The target was a phage protein of the Gp27 family from Pseudomonas; the binder was a 75-residue minibinder.

Target sequence: MARKWTIDALPADVRSQLVEQYRQLPGWTISDHAEWLSSQGYTVSRSAVHRYLVAKSAPEPSESAPSSEYRMRCLEVASSLYKGSNPEELISLAESLMTWVEMPS

Starting binder, the first template: SLRMLAREVKRRVRKLSPSDAYKAAELAYRFFVDMAHMRHRRGIISERQMRRDLRLINKMRRELLRIIARMEAAQ

In silico complex, binder last:
């Protein structure tokens, strides 16, 4: 029978490792992090894990992350993928990336 | 769509040197992962949709690494 833990009841080293893994494993979902906690003997709800990790990342109000920042990242990715002389192709690729970033669903 | 973008990334890396392709694959992977998380944080997509997107992004990464390994072997 699995015991349910609050995040506050976890050992400090486990909490610190949880945060460090969140930073180092960007491909993990919240469920993956919760499963890791379970493998360490700590069953914590996904919502509690999510709230904790969001609080411990260095978040700013999301409205302070304007589309210009994401446009620069889109351009960086497009530039790495494009090795031609036609800037219109580069811009088109960057716009395709940005369209996905900004679209609902 | 994300599927169409992943296909486009795979198509484009084949035109690069293996060194440039590895760099591009890493940048694309980190970008898609970061954006999937950001979209969830902002409430644009549900956790379920983010998980689906991350699975597709991870699949793309595995496929990209296979493609680049073949390009290296063909050198």
């Amino acid at each position: 029978m699995a015991r349910k833990w609050t995040i506050d009841a976890l050992p400090a080293d486990v909490r610190s490792q949880l945060v460090e893994q969140y930073r180092q494993l960007p491909g993990w979902t919240i469920s993956d992090h919760a499963e890791w906690l379970s493998s360490q003997g700590y069953t914590v709800s996904r919502s509690a894990v999510h709230r904790y990790l969001v609080a411990k990342s260095a978040p700013e109000p999301s409205e302070s992350a304007p589309s210009s920042e994401y446009r620069m990242r889109c351009l960086e990715v497009a530039s790495s993928l494009y090795k031609g002389s036609n800037p219109e192709e580069l811009i088109s690729l960057a716009e395709s990336l940005m369209t996905w970033v900004e679209m609902p669903s | 769509s994300l599927r169409m973008l992943a296909r486009e990334v795979k198509r484009r890396v084949r035109k690069l040197s293996p060194s440039d392709a590895y760099k591009a694959a890493e940048l694309a992977y980190r970008f898609f992962v970061d954006m999937a998380h950001m979209r969830h944080r902002r409430g644009i997509i549900s956790e379920r949709q983010m998980r689906r997107d991350l699975r597709l992004i991870n699949k793309m990464r595995r496929e990209l690494l296979r493609i680049i390994a073949r390009m290296e072997a063909a050198q």

Structures and outcomes alike were computed, the effects being judged from modelled interfaces; nothing was measured at the bench, and whether any candidate truly binds is unknown.

## Trial 1: A to L at position 24

The first candidate carried one substitution, A to L at position 24 in the binder's second helix. The small A24 side chain had rested against S80 and L81 of the target. The larger leucine was predicted to be strongly deleterious, and the template stayed unchanged. L24 could not be placed reliably in the model, so its contacts are uncertain. A likely reason is size: a side chain suited to the small space beside S80 and L81 was replaced by a much bulkier one.

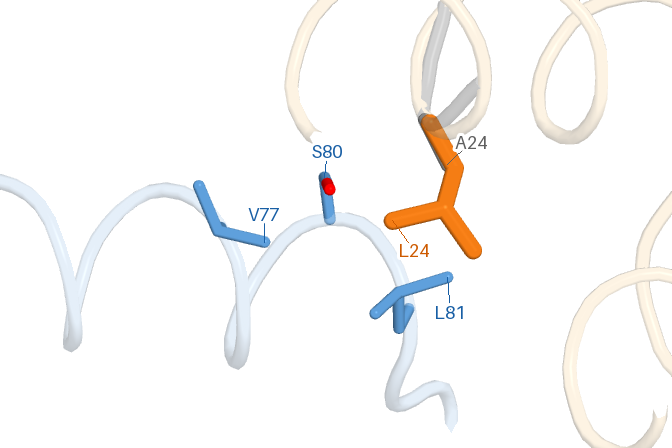
Binder A24 (gray) and its replacement L24 (orange), with target residues V77, S80 and L81 in blue. The close-ups each come from a single predicted structure, whose polar contacts are dashed; the description keeps to bonds found in a majority of the models.

## Trial 2: I to P at position 45, with E to N at position 47

This candidate combined two substitutions. Binder I45, in the loop before the third helix, had packed against target S105; E47, at the start of that helix, had no lasting contact with the target. Together, the changes gave a large predicted loss, and the template was kept. The binder shifted in the model. P45 lost the contact with S105, N47 made none, and binder R42 lost both its hydrogen bond to and its packing against target Y70. Proline restricts the backbone, which may have disturbed this loop, but the pair cannot be separated.

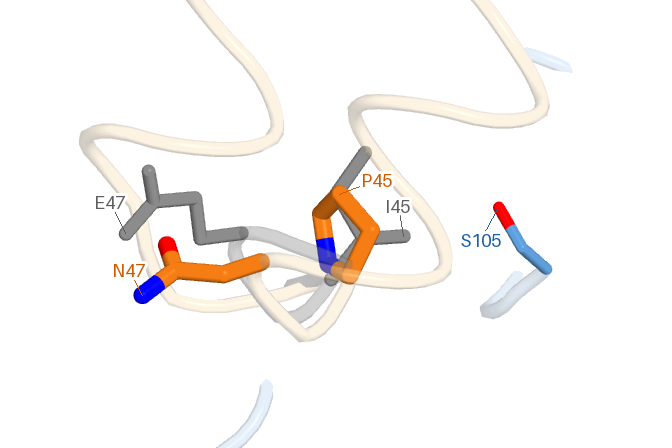
Substitutions I45P and E47N in the binder, with target residue S105.

## Trial 3: F to H at position 32

Binder F32, in the second helix, had lain against target L97 and W100. Histidine took its place as the only substitution. Predicted binding was far weaker, so F32 remained in the template. The model gave no dependable position for H32. Histidine is smaller and more polar than phenylalanine, which probably suits the greasy surface of L97 and W100 less well.

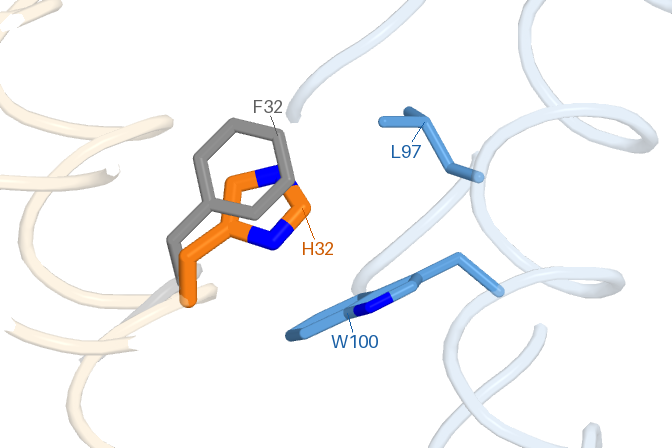
Substitution F32H in the binder, with target residues L97 and W100.

## Trial 4: L to V at position 16, with R to I at position 39

Binder L16, in the loop between the first two helices, had packed against target L81 and K83. R39, in the second helix, had done two jobs: its side chain hydrogen-bonded to the backbone of target W100, V101 and M103, and it also packed against W100 and V101. The paired substitutions were predicted to destabilize the complex severely, and neither was carried forward. Both new side chains were placed too uncertainly to read their contacts. Isoleucine cannot form side-chain hydrogen bonds, so losing those of R39 may have contributed; the share due to V16 is unknown.

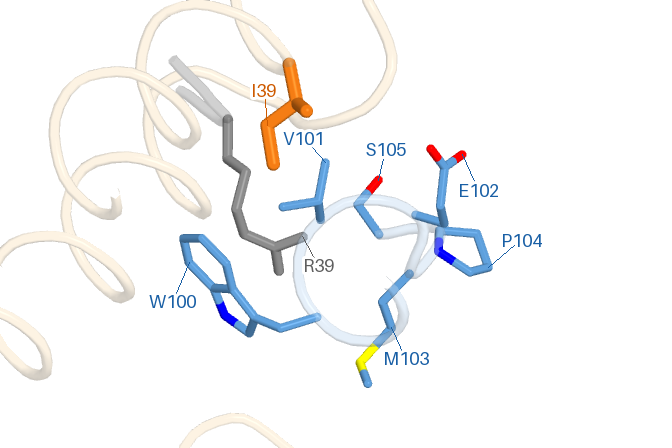
Substitution R39I in the binder, with target residues W100, V101, E102, M103, P104 and S105.

## Trial 5: M to L at position 38, with R to K at position 39

Both substitutions fell in the second helix. Binder M38 had packed against target Y70, while R39 had held the backbone of W100, V101 and M103 through its hydrogen bonds. This candidate had stronger predicted binding than the template and replaced it, so L38 and K39 were carried forward.

K39 kept hydrogen bonds to the backbone of W100 and M103 and still packed against W100 and V101. L38 made only marginal contact with Y70 and V101. The binder shifted, bringing its I44 and I45 against target P104, while R42 lost its contacts with Y70. One plausible reason for the gain is that lysine kept a positive, hydrogen-bonding side chain at position 39 while the shift added nonpolar contact at P104. The two substitutions were not tested apart, so neither can claim the credit.

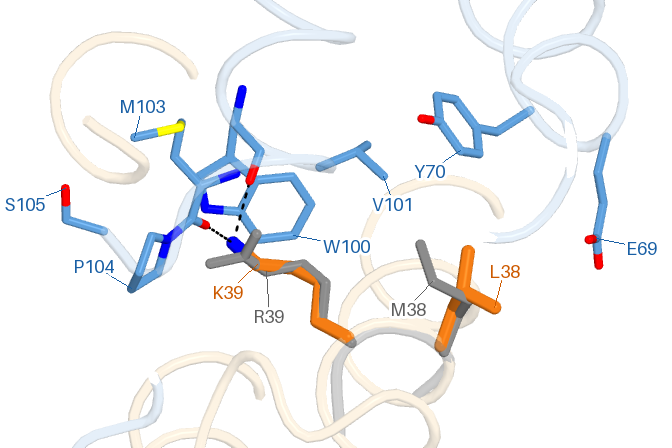
Substitutions M38L and R39K in the binder, with target residues E69, Y70, W100, V101, M103, P104 and S105.

## Trial 6: M to F at position 35

Against the new template, binder M35 was changed to phenylalanine. This second-helix methionine had packed against target Y70, W100 and V101. The substitution was predicted to be neutral, and M35 was retained. F35 kept all three contacts and added R73. Elsewhere, binder F31 reached W100, L38 packed against Y70, and R42 regained a hydrogen bond to Y70. Both side chains are large and nonpolar, which may be why they served about equally well; the extra contacts brought no predicted gain.

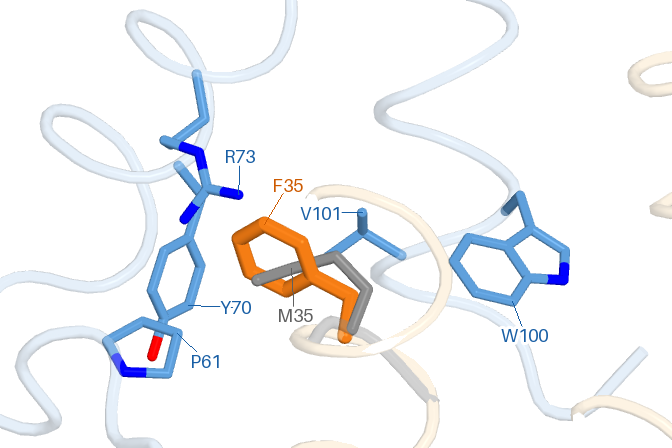
Substitution M35F in the binder, with target residues P61, Y70, R73, W100 and V101.

## Trial 7: A to Q at position 24, with F to I at position 31

Position 24 was changed again, this time to glutamine, alongside F to I at position 31. A24 had sat against target S80 and L81; F31, also in the second helix, had packed against R73, C74, V77, L97 and V101. The pair brought a large predicted loss, and the template did not change. Neither new side chain had a trustworthy position. Glutamine is bulkier and more polar than alanine, and isoleucine lacks the aromatic ring of phenylalanine. Either difference could have hurt, and this trial does not say which mattered more.

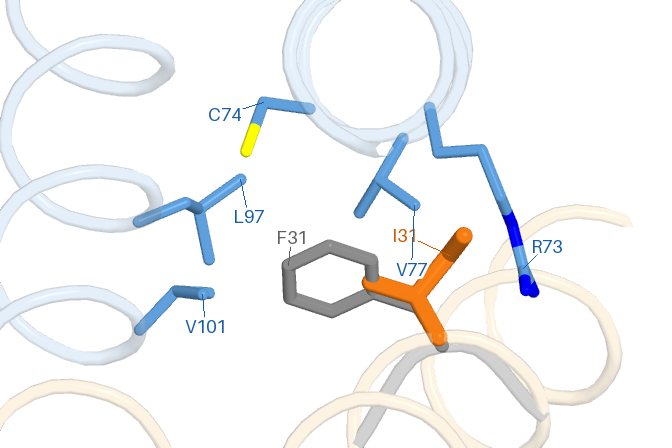
Substitution F31I in the binder, with target residues R73, C74, V77, L97 and V101.

## Trial 8: L to V at position 5, with K to H at position 39

Binder L5, in the first helix, had packed against target S96, L97 and W100. K39 had paired hydrogen bonds to the backbone of W100 and M103 with packing against W100 and V101. With both replaced, predicted binding was weaker, and the template stood.

V5 kept only L97. H39 packed against W100, V101 and P104, but its hydrogen bond now went to the backbone of V101. The pose also shifted: binder E8 gained contact with L93 and L38 with Y70, while L27 lost E76 and F31 lost L97. Valine is shorter than leucine, which may explain the reduced contact at position 5, though the loss cannot be divided between the two changes.

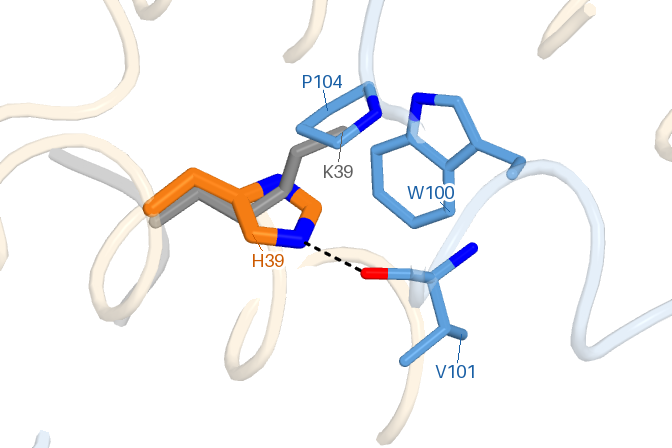
Substitution K39H in the binder, with target residues W100, V101 and P104.

## Trial 9: F to V at position 32, with L to G at position 38

Binder F32 had covered target L97 and W100, and L38 had made slight contact with Y70 and V101. Valine and glycine replaced them. The combination was predicted to weaken binding, and the template was kept. V32 still met W100 but lost L97, and G38 had no stable contact. In the shifted pose, binder L5 lost S96, while the R42 side chain gained a hydrogen bond to the backbone of V101. Valine offers less nonpolar surface than phenylalanine, a likely contributor, but glycine's effect was not isolated.

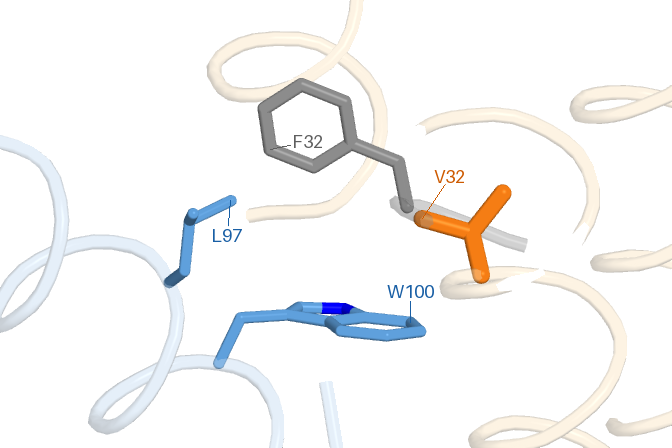
Substitution F32V in the binder, with target residues L97 and W100.

## Trial 10: L to V at position 27

Binder L27, in the second helix, had packed against target E76. Changing it to valine made almost no predicted difference, and leucine stayed in the template. V27 touched both E76 and V77. With a shift in pose, binder R12 also gained packing against E89 and a side-chain hydrogen bond to its backbone. Leucine and valine are both nonpolar, so this position probably tolerates a modest change in size. The additional contacts did not translate into a predicted gain.

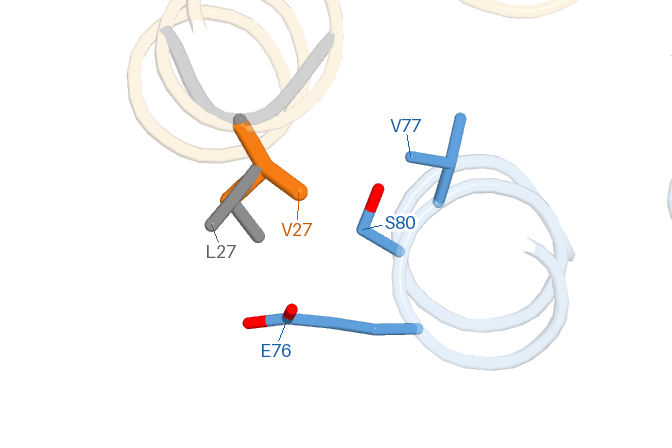
Substitution L27V in the binder, with target residues E76, V77 and S80.

## Trial 11: A to Q at position 24, with F to Y at position 32

Glutamine returned at position 24, now paired with tyrosine at position 32. The residues replaced were A24, against target S80 and L81, and F32, against L97 and W100. This candidate was predicted to be much less stable in complex than the template, which went forward unaltered. Neither new side chain could be located with confidence. Tyrosine keeps the aromatic ring but adds a polar hydroxyl, while glutamine adds both bulk and polarity beside S80 and L81. Either may have been unfavorable, and their effects remain entangled.

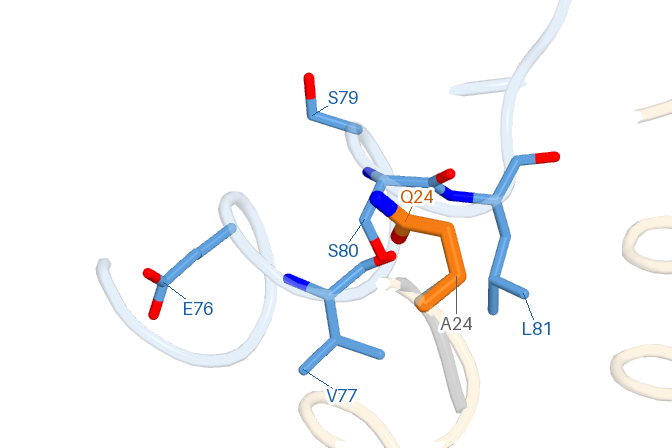
Substitution A24Q in the binder, with target residues E76, V77, S79, S80 and L81.

## Trial 12: V to I at position 9

Binder V9, in the first helix, had packed against target L81. Isoleucine replaced it, and the predicted effect was neutral; V9 was kept. I9 held the same contact with L81, and binder R12 again gained packing and a side-chain hydrogen bond to the backbone of E89. The two residues are similar in character, both nonpolar and branched, which fits the unchanged prediction.

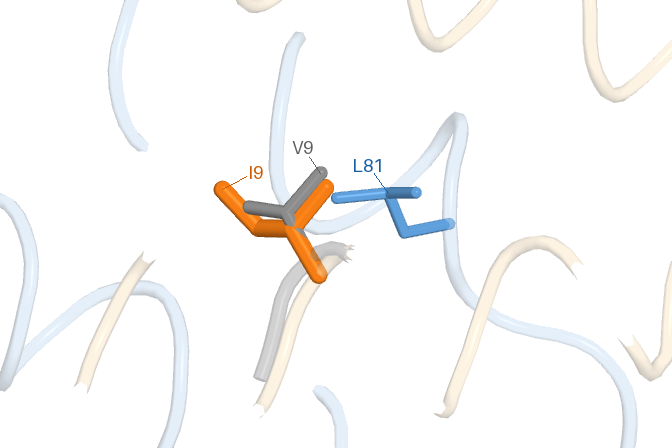
Substitution V9I in the binder, with target residue L81.

## Trial 13: F to L at position 31

This candidate tested position 31 alone. Binder F31 had reached target R73, C74, V77, L97 and V101. Leucine there was predicted to be highly deleterious, and F31 stayed. L31 kept R73, C74 and V77 and added Y70, but lost L97 and V101. The pose shifted, with binder L38 packing against Y70 and R41 forming a salt bridge with E63. These gains did not make up for the substitution. The likely reason is that leucine, smaller and without an aromatic ring, could not replace phenylalanine's broad contact.

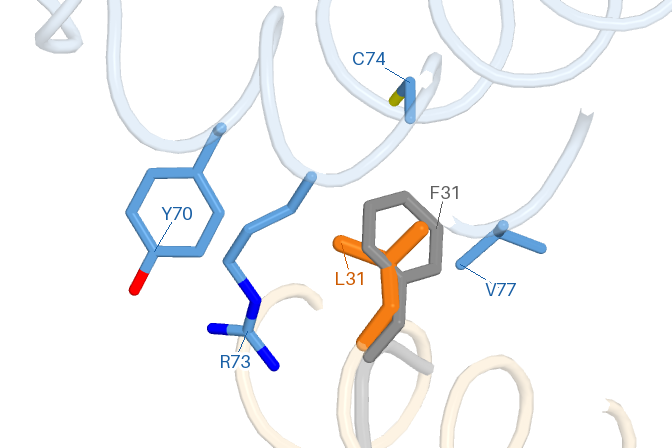
Substitution F31L in the binder, with target residues Y70, R73, C74 and V77.

## Trial 14: L to Y at position 2, with F to V at position 31

Binder L2, near the start of the first helix, had packed against target W100. It became tyrosine while F31, with its five target contacts, became valine. Predicted binding dropped sharply, and the template remained in place. The model left both new side chains poorly defined. Valine is much smaller than phenylalanine, which may have left the site around F31 underfilled; what Y2 contributed is unresolved.

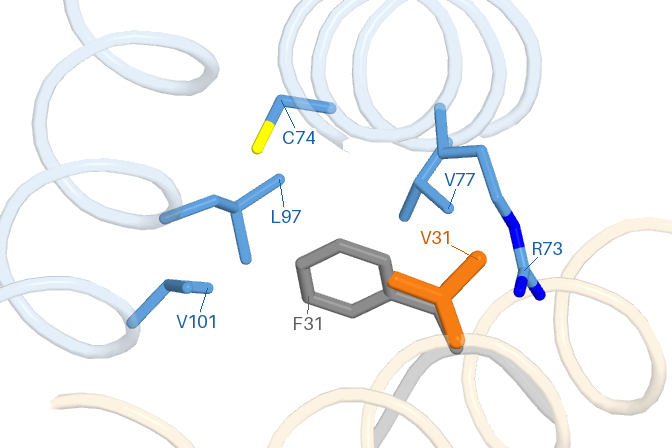
Substitution F31V in the binder, with target residues R73, C74, V77, L97 and V101.

## Trial 15: R to Y at position 12

Binder R12, in the first helix, had packed against target L81 and L93. Tyrosine was the only substitution. It was predicted to strengthen binding, and Y12 entered the template. Y12 kept L81 and L93, added packing against Y82 and E89, and formed a hydrogen bond to E89, with some shift in pose. Tyrosine probably suits this mixed patch because its ring can pack against nonpolar residues while its hydroxyl can hydrogen-bond.

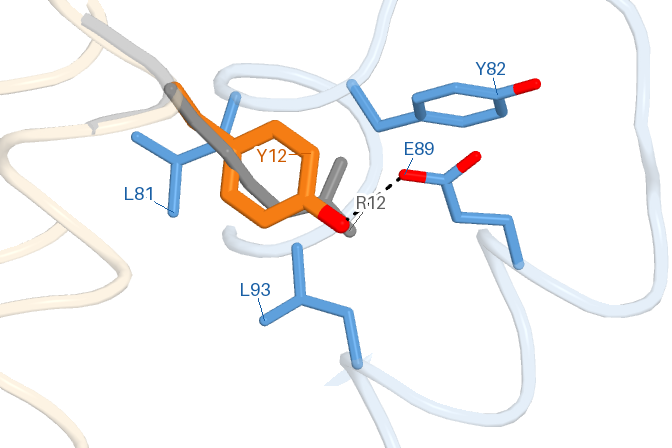
Substitution R12Y in the binder, with target residues L81, Y82, E89 and L93.

## Trial 16: D to L at position 20

Binder D20, in the second helix, had made only slight contact with target K83. Leucine removed its negative charge. The change was predicted to be neutral, and D20 was retained. L20 touched K83 just as lightly, while binder L16 lost its packing against L81. The weak contact before and after suggests that this position mattered little to the modelled interface.

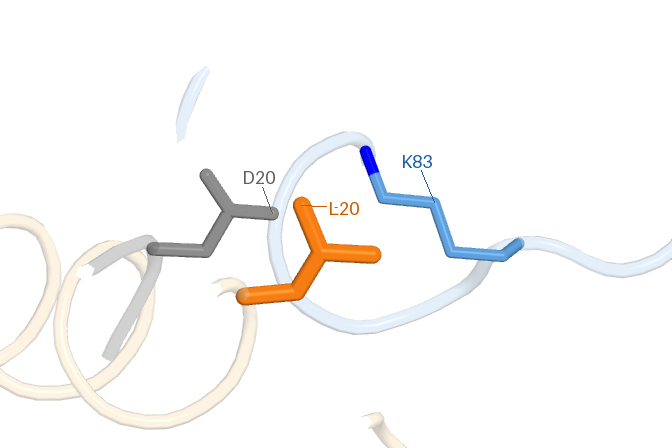
Substitution D20L in the binder, with target residue K83.

## Trial 17: L to K at position 5

Binder L5 had packed against target S96, L97 and W100. Lysine now replaced it in an otherwise unchanged template. The predicted loss was large, and L5 was kept. K5 packed against S96 and W100 and hydrogen-bonded to S96, including its backbone, but it lost L97. Binder V33 gained contact with P26 as the pose shifted. Placing a charged side chain in a largely nonpolar site probably cost more than the new hydrogen bonds returned.

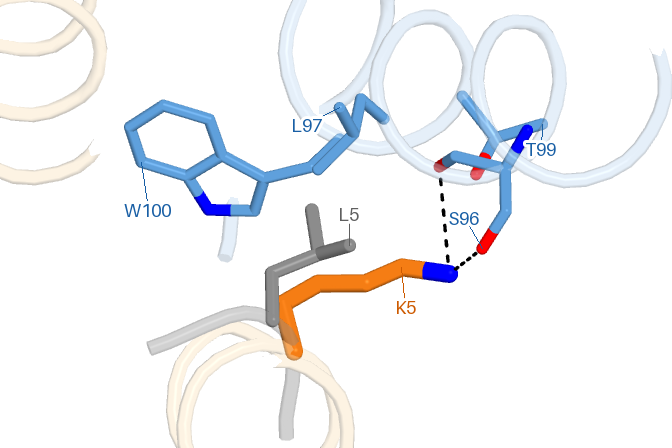
Substitution L5K in the binder, with target residues S96, L97, T99 and W100.

## The final design

The overall best was the template from trial 15, carrying L38, K39 and Y12. Its predicted binding was far stronger than that of the starting binder.

Final binder sequence: SLRMLAREVKRYVRKLSPSDAYKAAELAYRFFVDMAHLKHRRGIISERQMRRDLRLINKMRRELLRIIARMEAAQ

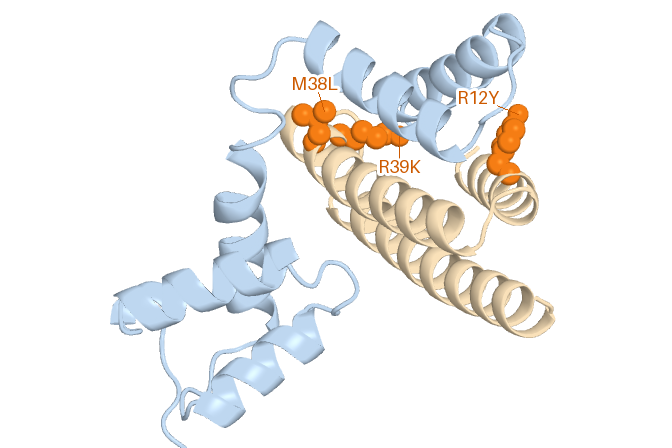
The whole final complex, with the target in pale blue, the binder in pale orange, and the side chains that differ from the start as orange spheres.

## What this target wants from a binder

The predictions favor a nonpolar core on the binder's second helix. Position 31 most clearly calls for phenylalanine, set among target R73, C74, V77, L97 and V101: leucine alone brought a large predicted loss, and isoleucine and valine fared no better in combinations. Position 32 also favors phenylalanine against L97 and W100. Histidine alone was strongly unfavorable; tyrosine and valine appeared only in losing pairs, so the evidence against them is less direct.

Position 5 wants a nonpolar side chain, with leucine the best supported, and a charged lysine is to be avoided. Position 24 appears to need something small beside S80 and L81: leucine alone was very unfavorable, and glutamine failed in both pairs that contained it. Positions 9, 27 and 35 were more forgiving, each accepting another nonpolar residue without a clear predicted change.

At position 12, tyrosine is favored for combining packing against L81, Y82, E89 and L93 with a hydrogen bond to E89. At position 39, the predictions lean toward a long, positively charged side chain that can hydrogen-bond to the target backbone near W100 and M103. Lysine's benefit came together with L38, however, and isoleucine and histidine were tested only in pairs. Proline at position 45 is best treated with caution, since its large loss was shared with a change at position 47. D34, which forms a salt bridge with target R73, was never varied, so its importance remains untested.

Extra contacts alone were a poor guide: several candidates gained them without any predicted improvement. What the predictions reward is keeping the nonpolar core well filled, and adding polar contacts at its edges without giving up that packing.